Binding a nanobody to an acidic helical surface on a barstar domain

A surface that mixes carboxylates with exposed nonpolar side chains sets a binder two tasks: to cover the nonpolar atoms, and to leave each acid either in water or with a polar partner. Here that surface lies mostly on the helices of a barstar (barnase inhibitor) domain-containing protein from Streptosporangiales, and the binder is a nanobody. The structures are predicted, and every change in binding is a computer model's judgment of them rather than a measurement.

Target sequence: MTAARPLPQWLTVSTGPAPAVIDGRACRTRAAFFEEAARVLRFPDYFGRNWDAFADSLSDATRAGTLTLVVEHAEDLLSAEPPEQFATLLSILAEAAHTGLTITLYADPDHEAPLRQRATEALT

Starting nanobody: QVKLQESGGGLVQPGESLTLSCAVSVRFFRFKDLGWYRQAPGKQREMVASINVIDITTYLDSVKGRFTVSRDNTKNTVKLQMNSLKPEDTAIYYCNARGFGGDGLEDYWGQGTQVTVSS

This is the structural model for those sequences.
Amino acid sequence: MTAARPLPQWLTVSTGPAPAVIDGRACRTRAAFFEEAARVLRFPDYFGRNWDAFADSLSDATRAGTLTLVVEHAEDLLSAEPPEQFATLLSILAEAAHTGLTITLYADPDHEAPLRQRATEALT
Amino acid sequence: QVKLQESGGGLVQPGESLTLSCAVSVRFFRFKDLGWYRQAPGKQREMVASINVIDITTYLDSVKGRFTVSRDNTKNTVKLQMNSLKPEDTAIYYCNARGFGGDGLEDYWGQGTQVTVSS
Repeated sequence: MTAARPLPQWLTVSTGPAPAVIDGRACRTRAAFFEEAARVLRFPDYFGRNWDAFADSLSDATRAGTLTLVVEHAEDLLSAEPPEQFATLLSILAEAAHTGLTITLYADPDHEAPLRQRATEALT
Repeated sequence: QVKLQESGGGLVQPGESLTLSCAVSVRFFRFKDLGWYRQAPGKQREMVASINVIDITTYLDSVKGRFTVSRDNTKNTVKLQMNSLKPEDTAIYYCNARGFGGDGLEDYWGQGTQVTVSS
């Protein structure tokens, strides 16, 4: 079969799974984050709601194919937790990036600089 | 309990190589940094090499180009490849992990492994 005429650059048709979208405002605590992540990423019912379980489930998801994660209002992500919880999350995401995860954090404009600082401190 | 266990030390001639290995009892996402320190008799413990969660490495100036730190997250091991060894590299080498504990950043240490480079 010959390929169809190219679509305009502003329009993409994809057969891959839709990006997983998490609302950071629903994820201010660790417990809430695990609930939202399990729902959005379709973790199995036996998901243990701890960082070890999250790392395992995310690893399984990225082995099944590429995964795009978007966090909206990311300034609120784990904002009610000690800083090490955000650092732990980013460490797990960094490992998953080697196996097909991409992640974009969105923030309101006045929160961009603090969010960049927070992520830099978590990773370094 | 976080436990670190080094192996691979020994006595070698100048110019020879050694590989140190460190088995860590917990998964690496708990730590910001993993690496190696050394302490020669009568001297302060000094950082030799470190690697962070995004694989940025840092080396003591005197070992750059000769030593390489690496980690294997699936095997929970950290390695130090030491090439072109010199008598000045003689020391006890300690595996280190640095992560958040109850009171901020905490260091976890192995028992150390002796590296001796004959003069």

Numbering is sequential along each chain, not by an antibody scheme, and residues belong to the nanobody unless marked as the target's. At the start, in the binding loop CDR1, Arg27 forms salt bridges with target Asp52 and Asp56, Phe29 lies on a patch around target Trp51 and Ile92, and Lys32 hydrogen-bonds to the backbone of target Glu121. In CDR2, Val53 and Ile54 meet target Leu123. Framework Asn73 bonds to target Glu95, and Phe100 of CDR3 rests against target Glu84. Each mutant is made from and compared with the best so far, called the working design.

Mutant 1. With p.Arg30Tyr + p.Val53Phe + p.Asp103Ser, the modelled interface improves, and this becomes the working design. Whereas Val53 reaches only target Leu123, Phe53 also covers target Leu90, Ser91, Ala94 and Ala122, a mostly nonpolar patch suited to a ring. Tyr30 and Ser103 replace residues without steady contacts and hydrogen-bond to target Asp52 and Glu84, respectively. Any of the three may contribute.

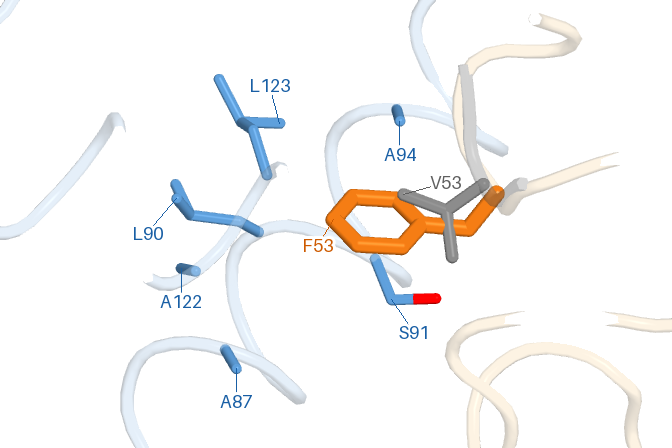
The p.Val53Phe replacement, old side chain gray and new orange, with target residues including Leu90, Ala94 and Leu123 in blue. Here and below, any dashes link polar atoms that lie close in one sampled model; the discussion ignores those that don't recur across predictions.

Mutant 2. The combination p.Phe28Gln + p.Lys32Leu + p.Asp55Thr ranks far lower. In the working design, Lys32 bonds to the backbone of target Thr124, Asp55 bonds to target His98, and Phe28 grazes target Ser91. A leucine side chain cannot donate a hydrogen bond, but the mutant has no reliable predicted placement, so the cause is uncertain.

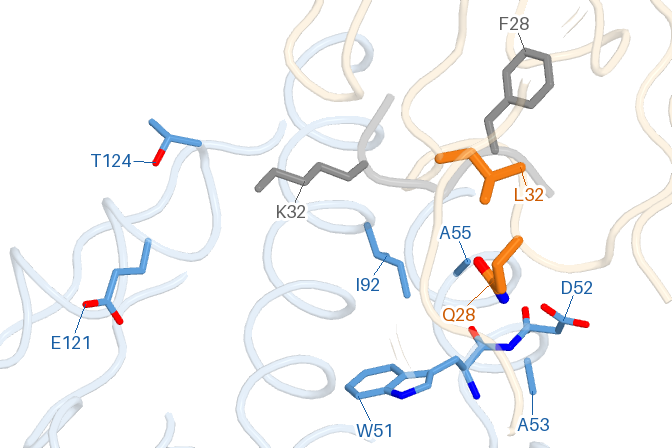
The p.Lys32Leu and p.Phe28Gln replacements laid onto the working design's pose, with target residues including Trp51, Ile92, Glu121 and Thr124.

Mutant 3. On its own, p.Arg27Lys makes the modelled interaction much weaker. Both residues form a salt bridge with target Asp56, so the contacts do not explain the drop. Arginine's broad guanidinium group may offer a bonding geometry that lysine's amine cannot match.

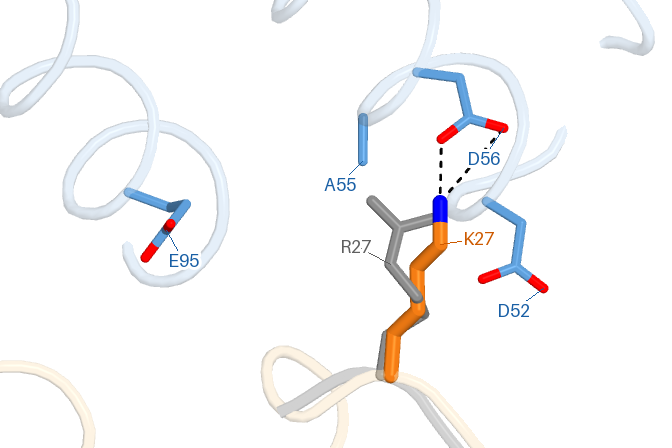
The p.Arg27Lys replacement with target Asp52, Ala55, Asp56 and Glu95.

Mutant 4. Together, p.Phe29Leu + p.Phe53Val + p.Gly101Asp underperform in silico. Phe29 spans target Trp51, Asp52, Ala55, Ser91 and Ile92, of which Leu29 keeps only the last. Val53 retains just target Ser91 and Leu123, and Asp101 loses glycine's slight contact with target Glu84. Reduced packing probably outweighs the salt bridge that Arg27 gains with target Asp52.

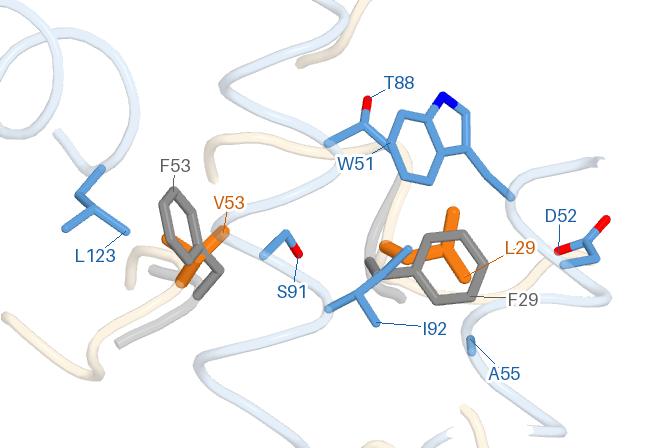
The p.Phe29Leu and p.Phe53Val replacements with target residues including Trp51, Ser91, Ile92 and Leu123.

Mutant 5. The replacement p.Leu34Val ranks higher and is carried forward. Neither residue has a steady target contact, and the only difference at the interface is that Lys32 stops resting against target Thr124. The benefit may be indirect, perhaps through the seating of CDR1.

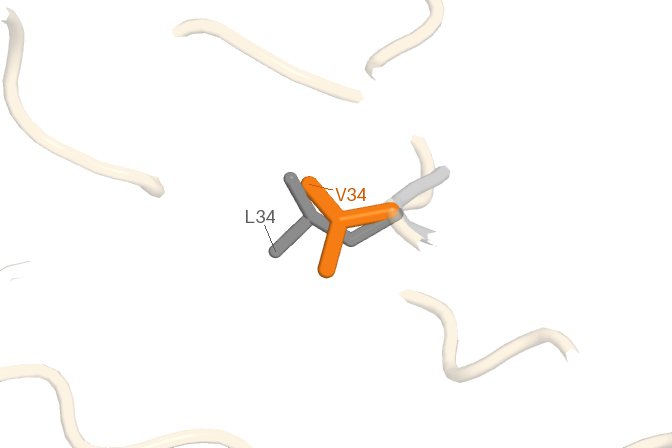
The p.Leu34Val replacement, with no target residue close enough to draw.

Mutant 6. With p.Tyr30His, the modelled interface deteriorates. Histidine keeps the hydrogen bond to target Asp52 but loses tyrosine's packing against it, suggesting that the larger ring matters. Elsewhere, Asn73 and Ser103 lose their bonds to target Glu95 and Glu84, although Arg27 gains a salt bridge with target Glu95.

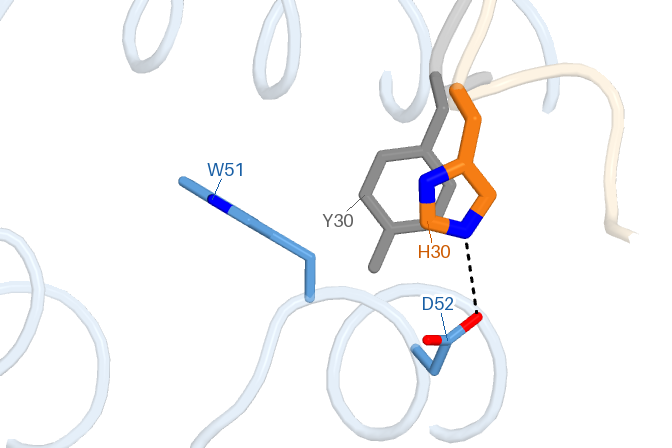
The p.Tyr30His replacement beside target Trp51 and Asp52.

Mutant 7. In CDR2, p.Asn52Phe is predicted to destabilize the complex greatly. Asparagine only brushes target Leu123, while the ring lies against it and target Thr124. However, Ile54 loses target Leu123, and Ser103 loses target Glu84. The added bulk may win its contacts by displacing others.

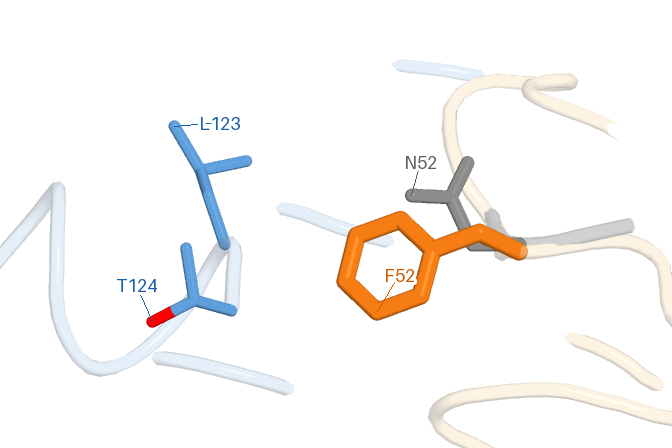
The p.Asn52Phe replacement beside target Leu123 and Thr124.

Mutant 8. The set p.Lys32Arg + p.Asn52Val + p.Gly104Leu underperforms severely in silico. Beforehand, Lys32 and Asn52 lightly touch the end of the target sequence, and the Gly104 backbone bonds to target Glu84. Leucine could restrict CDR3's shape, but no dependable structure emerges to support that inference.

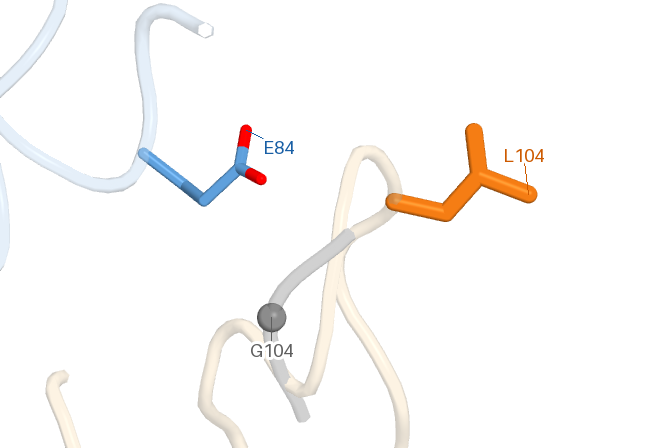
The p.Gly104Leu replacement laid onto the working design's pose, near target Glu84.

Mutant 9. After p.Phe31Ile, the modelled interaction gets much weaker. Either residue merely skims target Ser91, yet Tyr30 loses its bond to target Asp52, Asp55 its bond to target His98, and Phe100 its packing against target Ser91. Arg27 and Lys32 gain contacts without making up the difference. Phe31 may therefore support the loops from within.

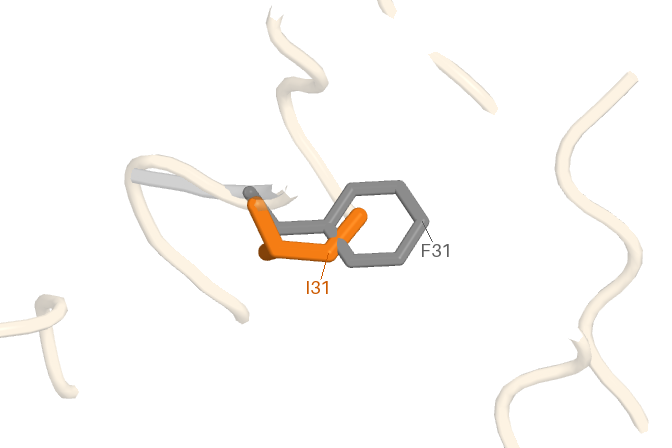
The p.Phe31Ile replacement, with no target residue close enough to draw.

Mutant 10. The CDR3 pair p.Phe100Asn + p.Gly104Ser ranks lower. Asn100 keeps target Glu84 and Ala87 and trades packing against target Ser91 for a hydrogen bond to target Thr88. Positions 103 and 104 lose their bonds to target Glu84, and Ile54 leaves target Leu123. The new polar contact apparently cannot repay these losses.

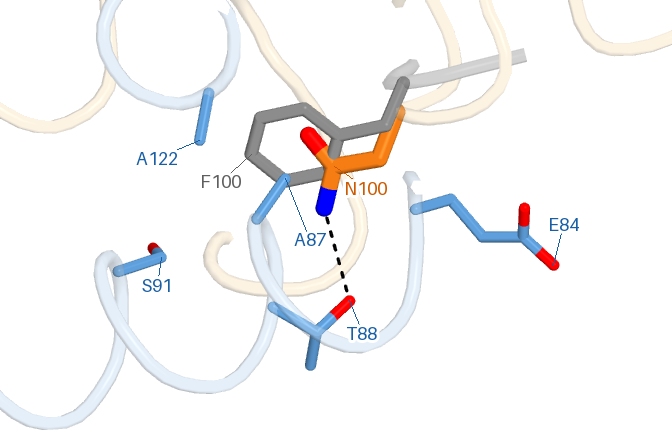
The p.Phe100Asn replacement with target residues including Glu84, Ala87, Thr88 and Ser91.

Mutant 11. The pair p.Phe28Leu + p.Asp107His is predicted to stabilize the complex, and both replacements join the working design. Neither new residue contacts the target steadily, and of the old ones only Phe28 grazes it. Elsewhere, Tyr30 gains target Thr88 and Lys32 adds contacts with target Glu121 and Thr124, while Ser103 and Gly104 lose their bonds to target Glu84. CDR1 may settle better, or removing a negative charge may suit this acidic target; the two cannot be separated.

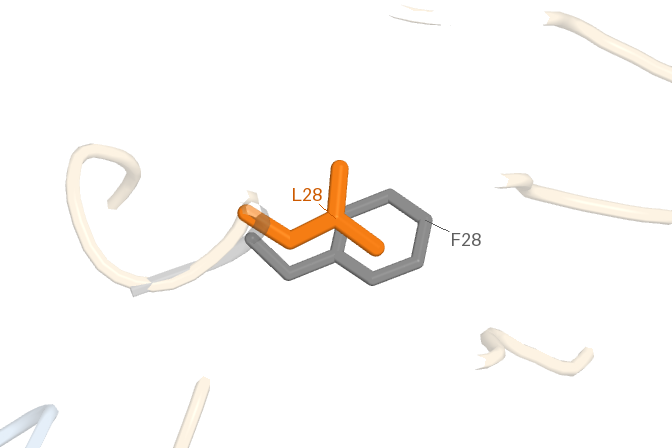
The p.Phe28Leu replacement, with no target residue close enough to draw.

Mutant 12. With p.Phe31Tyr + p.Lys32Ser + p.Phe100Leu, the design ranks far lower, and its position on the target is uncertain. Serine is probably too short for Lys32's bonds to the backbone of target Glu121 and Thr124. The changes to the barely contacting Phe31 and the well-packed Phe100 could also contribute.

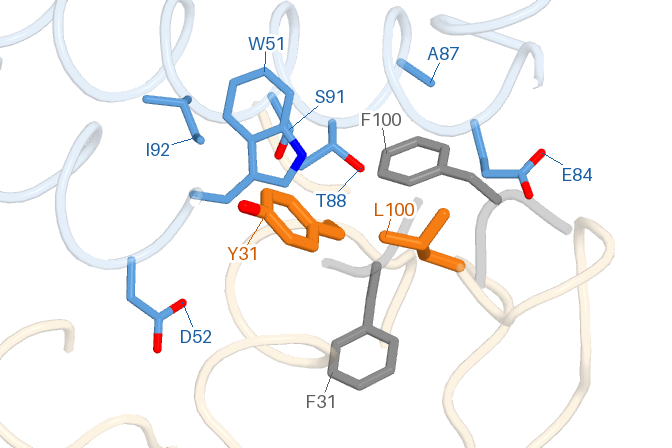
The p.Phe100Leu and p.Phe31Tyr replacements laid onto the working design's pose, with target residues including Trp51, Glu84 and Ser91.

Mutant 13. Under p.Arg27Lys + p.Arg98Gly, the modelled interface deteriorates sharply. The salt bridge to target Asp56 persists, but Phe29 and Tyr30 lose target Thr88, Lys32 loses target Glu121, and Arg98's faint contact with target Thr124 disappears. Lys27 is already costly alone in mutant 3, so glycine's share is unknown.

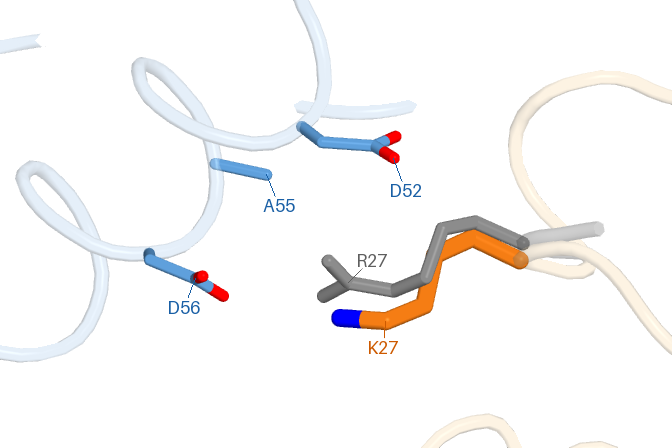
The p.Arg27Lys replacement with target Asp52, Ala55 and Asp56.

Mutant 14. Combining p.Arg27Ile + p.Phe53Val + p.Ile54Asp is predicted to destabilize the complex greatly. No trustworthy arrangement results, so the explanation rests on chemistry. Isoleucine cannot form Arg27's salt bridge with target Asp56, valine offers less surface than Phe53, and aspartate puts a charge where Ile54 meets target Leu123.

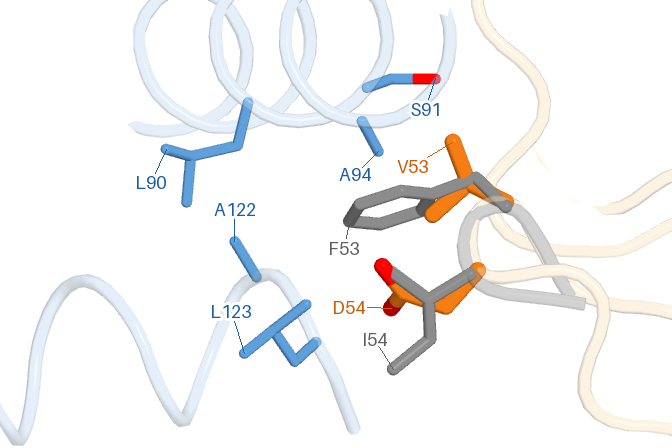
The p.Phe53Val and p.Ile54Asp replacements laid onto the working design's pose, with target residues including Leu90, Ala94 and Leu123.

Mutant 15. With p.Phe29Leu + p.Gly102His, the modelled interaction gets far weaker. Leu29 keeps the backbone hydrogen bond to target Ser91, but its packing again shrinks to target Ile92 alone. His102 loses glycine's light touch on target Glu84. The parallel with mutant 4 points to the missing ring, although neither mutant isolates it.

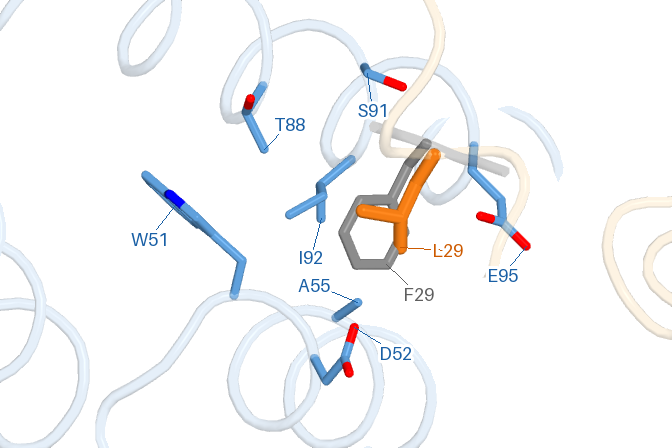
The p.Phe29Leu replacement with target residues including Trp51, Ala55, Ser91 and Ile92.

Mutant 16. The set p.Tyr30Arg + p.Phe53Val + p.Phe100Tyr underperforms in silico. Arg30 finds no steady partner where Tyr30 engages target Trp51, Asp52 and Thr88, so a nearby acid does not guarantee a salt bridge. Val53 gives up target Leu90, Ala94 and Ala122, Tyr100 keeps only target Glu84, and Lys32 releases target Thr124. The cost may well be shared.

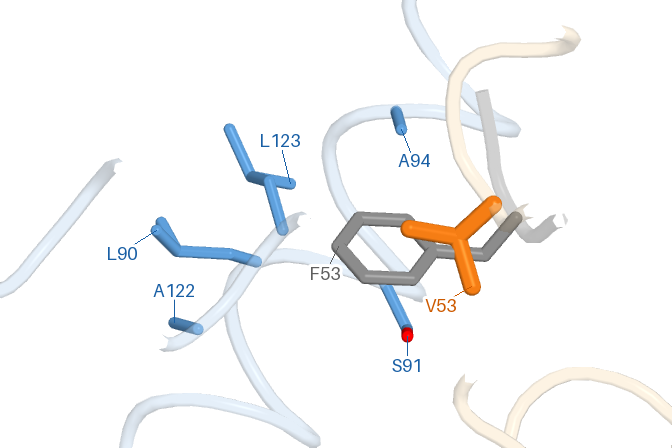
The p.Phe53Val replacement with target Leu90, Ser91, Ala94, Ala122 and Leu123.

Mutant 17. The combination p.Tyr30Ile + p.Phe31Thr + p.Phe53Thr ranks far lower and cannot be placed reliably on the target. Smaller, branched side chains replace the rings that cover target Trp51 and Leu90, along with the possible loop support at position 31. Both packing and loop shape plausibly suffer.

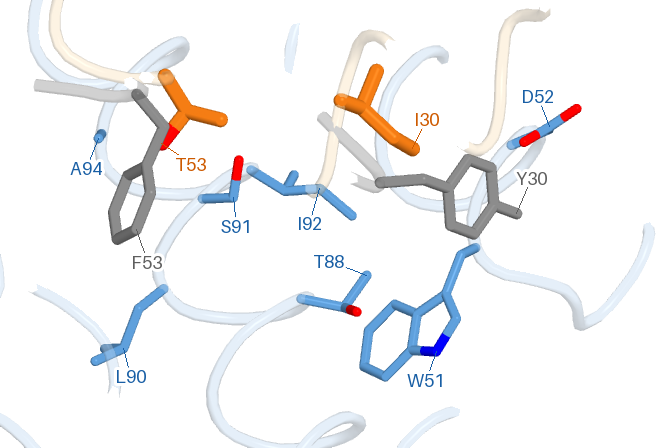
The p.Phe53Thr and p.Tyr30Ile replacements laid onto the working design's pose, with target residues including Trp51, Asp52, Leu90 and Ala94.

The best design overall is mutant 11, which carries p.Phe28Leu + p.Arg30Tyr + p.Leu34Val + p.Val53Phe + p.Asp103Ser + p.Asp107His. It ranks far higher than the start, and its interface is predicted with confidence.

Final sequence: QVKLQESGGGLVQPGESLTLSCAVSVRLFYFKDVGWYRQAPGKQREMVASINFIDITTYLDSVKGRFTVSRDNTKNTVKLQMNSLKPEDTAIYYCNARGFGGSGLEHYWGQGTQVTVSS

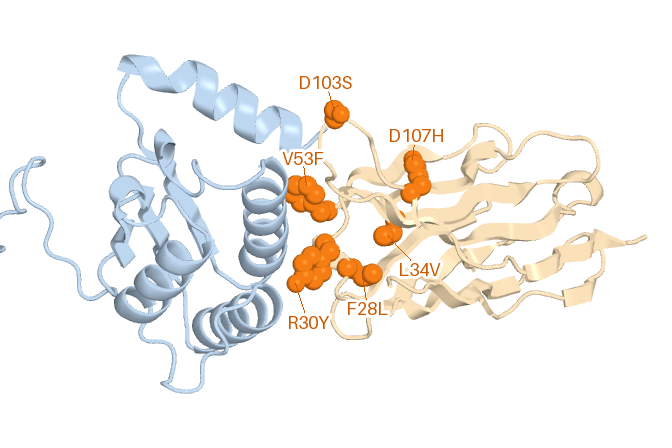
The whole final complex, target pale blue and nanobody pale orange, with side chains that differ from the start as orange spheres.

Against this target, the predictions favor aromatic rings spread across the helices: Phe29 over target Trp51 and Ile92, Phe53 between target Leu90 and Leu123, Phe100 beside target Ala87, and Tyr30 both packing and bonding to target Asp52. Nonpolar Ile54 adds cover on target Leu123. Around these sit polar partners: Arg27 for target Asp56, Lys32 for the backbone of target Glu121 and Thr124, Asp55 for target His98, and Asn73 for target Glu95. Single replacements support Arg27, Tyr30, Phe31, Val34 and Asn52, the last three despite little or no contact; the other preferences are inferred from combined changes or contacts alone.

The predictions disfavor shrinking the interface rings, treating lysine as equivalent to arginine at position 27, and placing a bulky ring at position 52. They also argue against assuming that a residue is free to change because it hardly touches the target.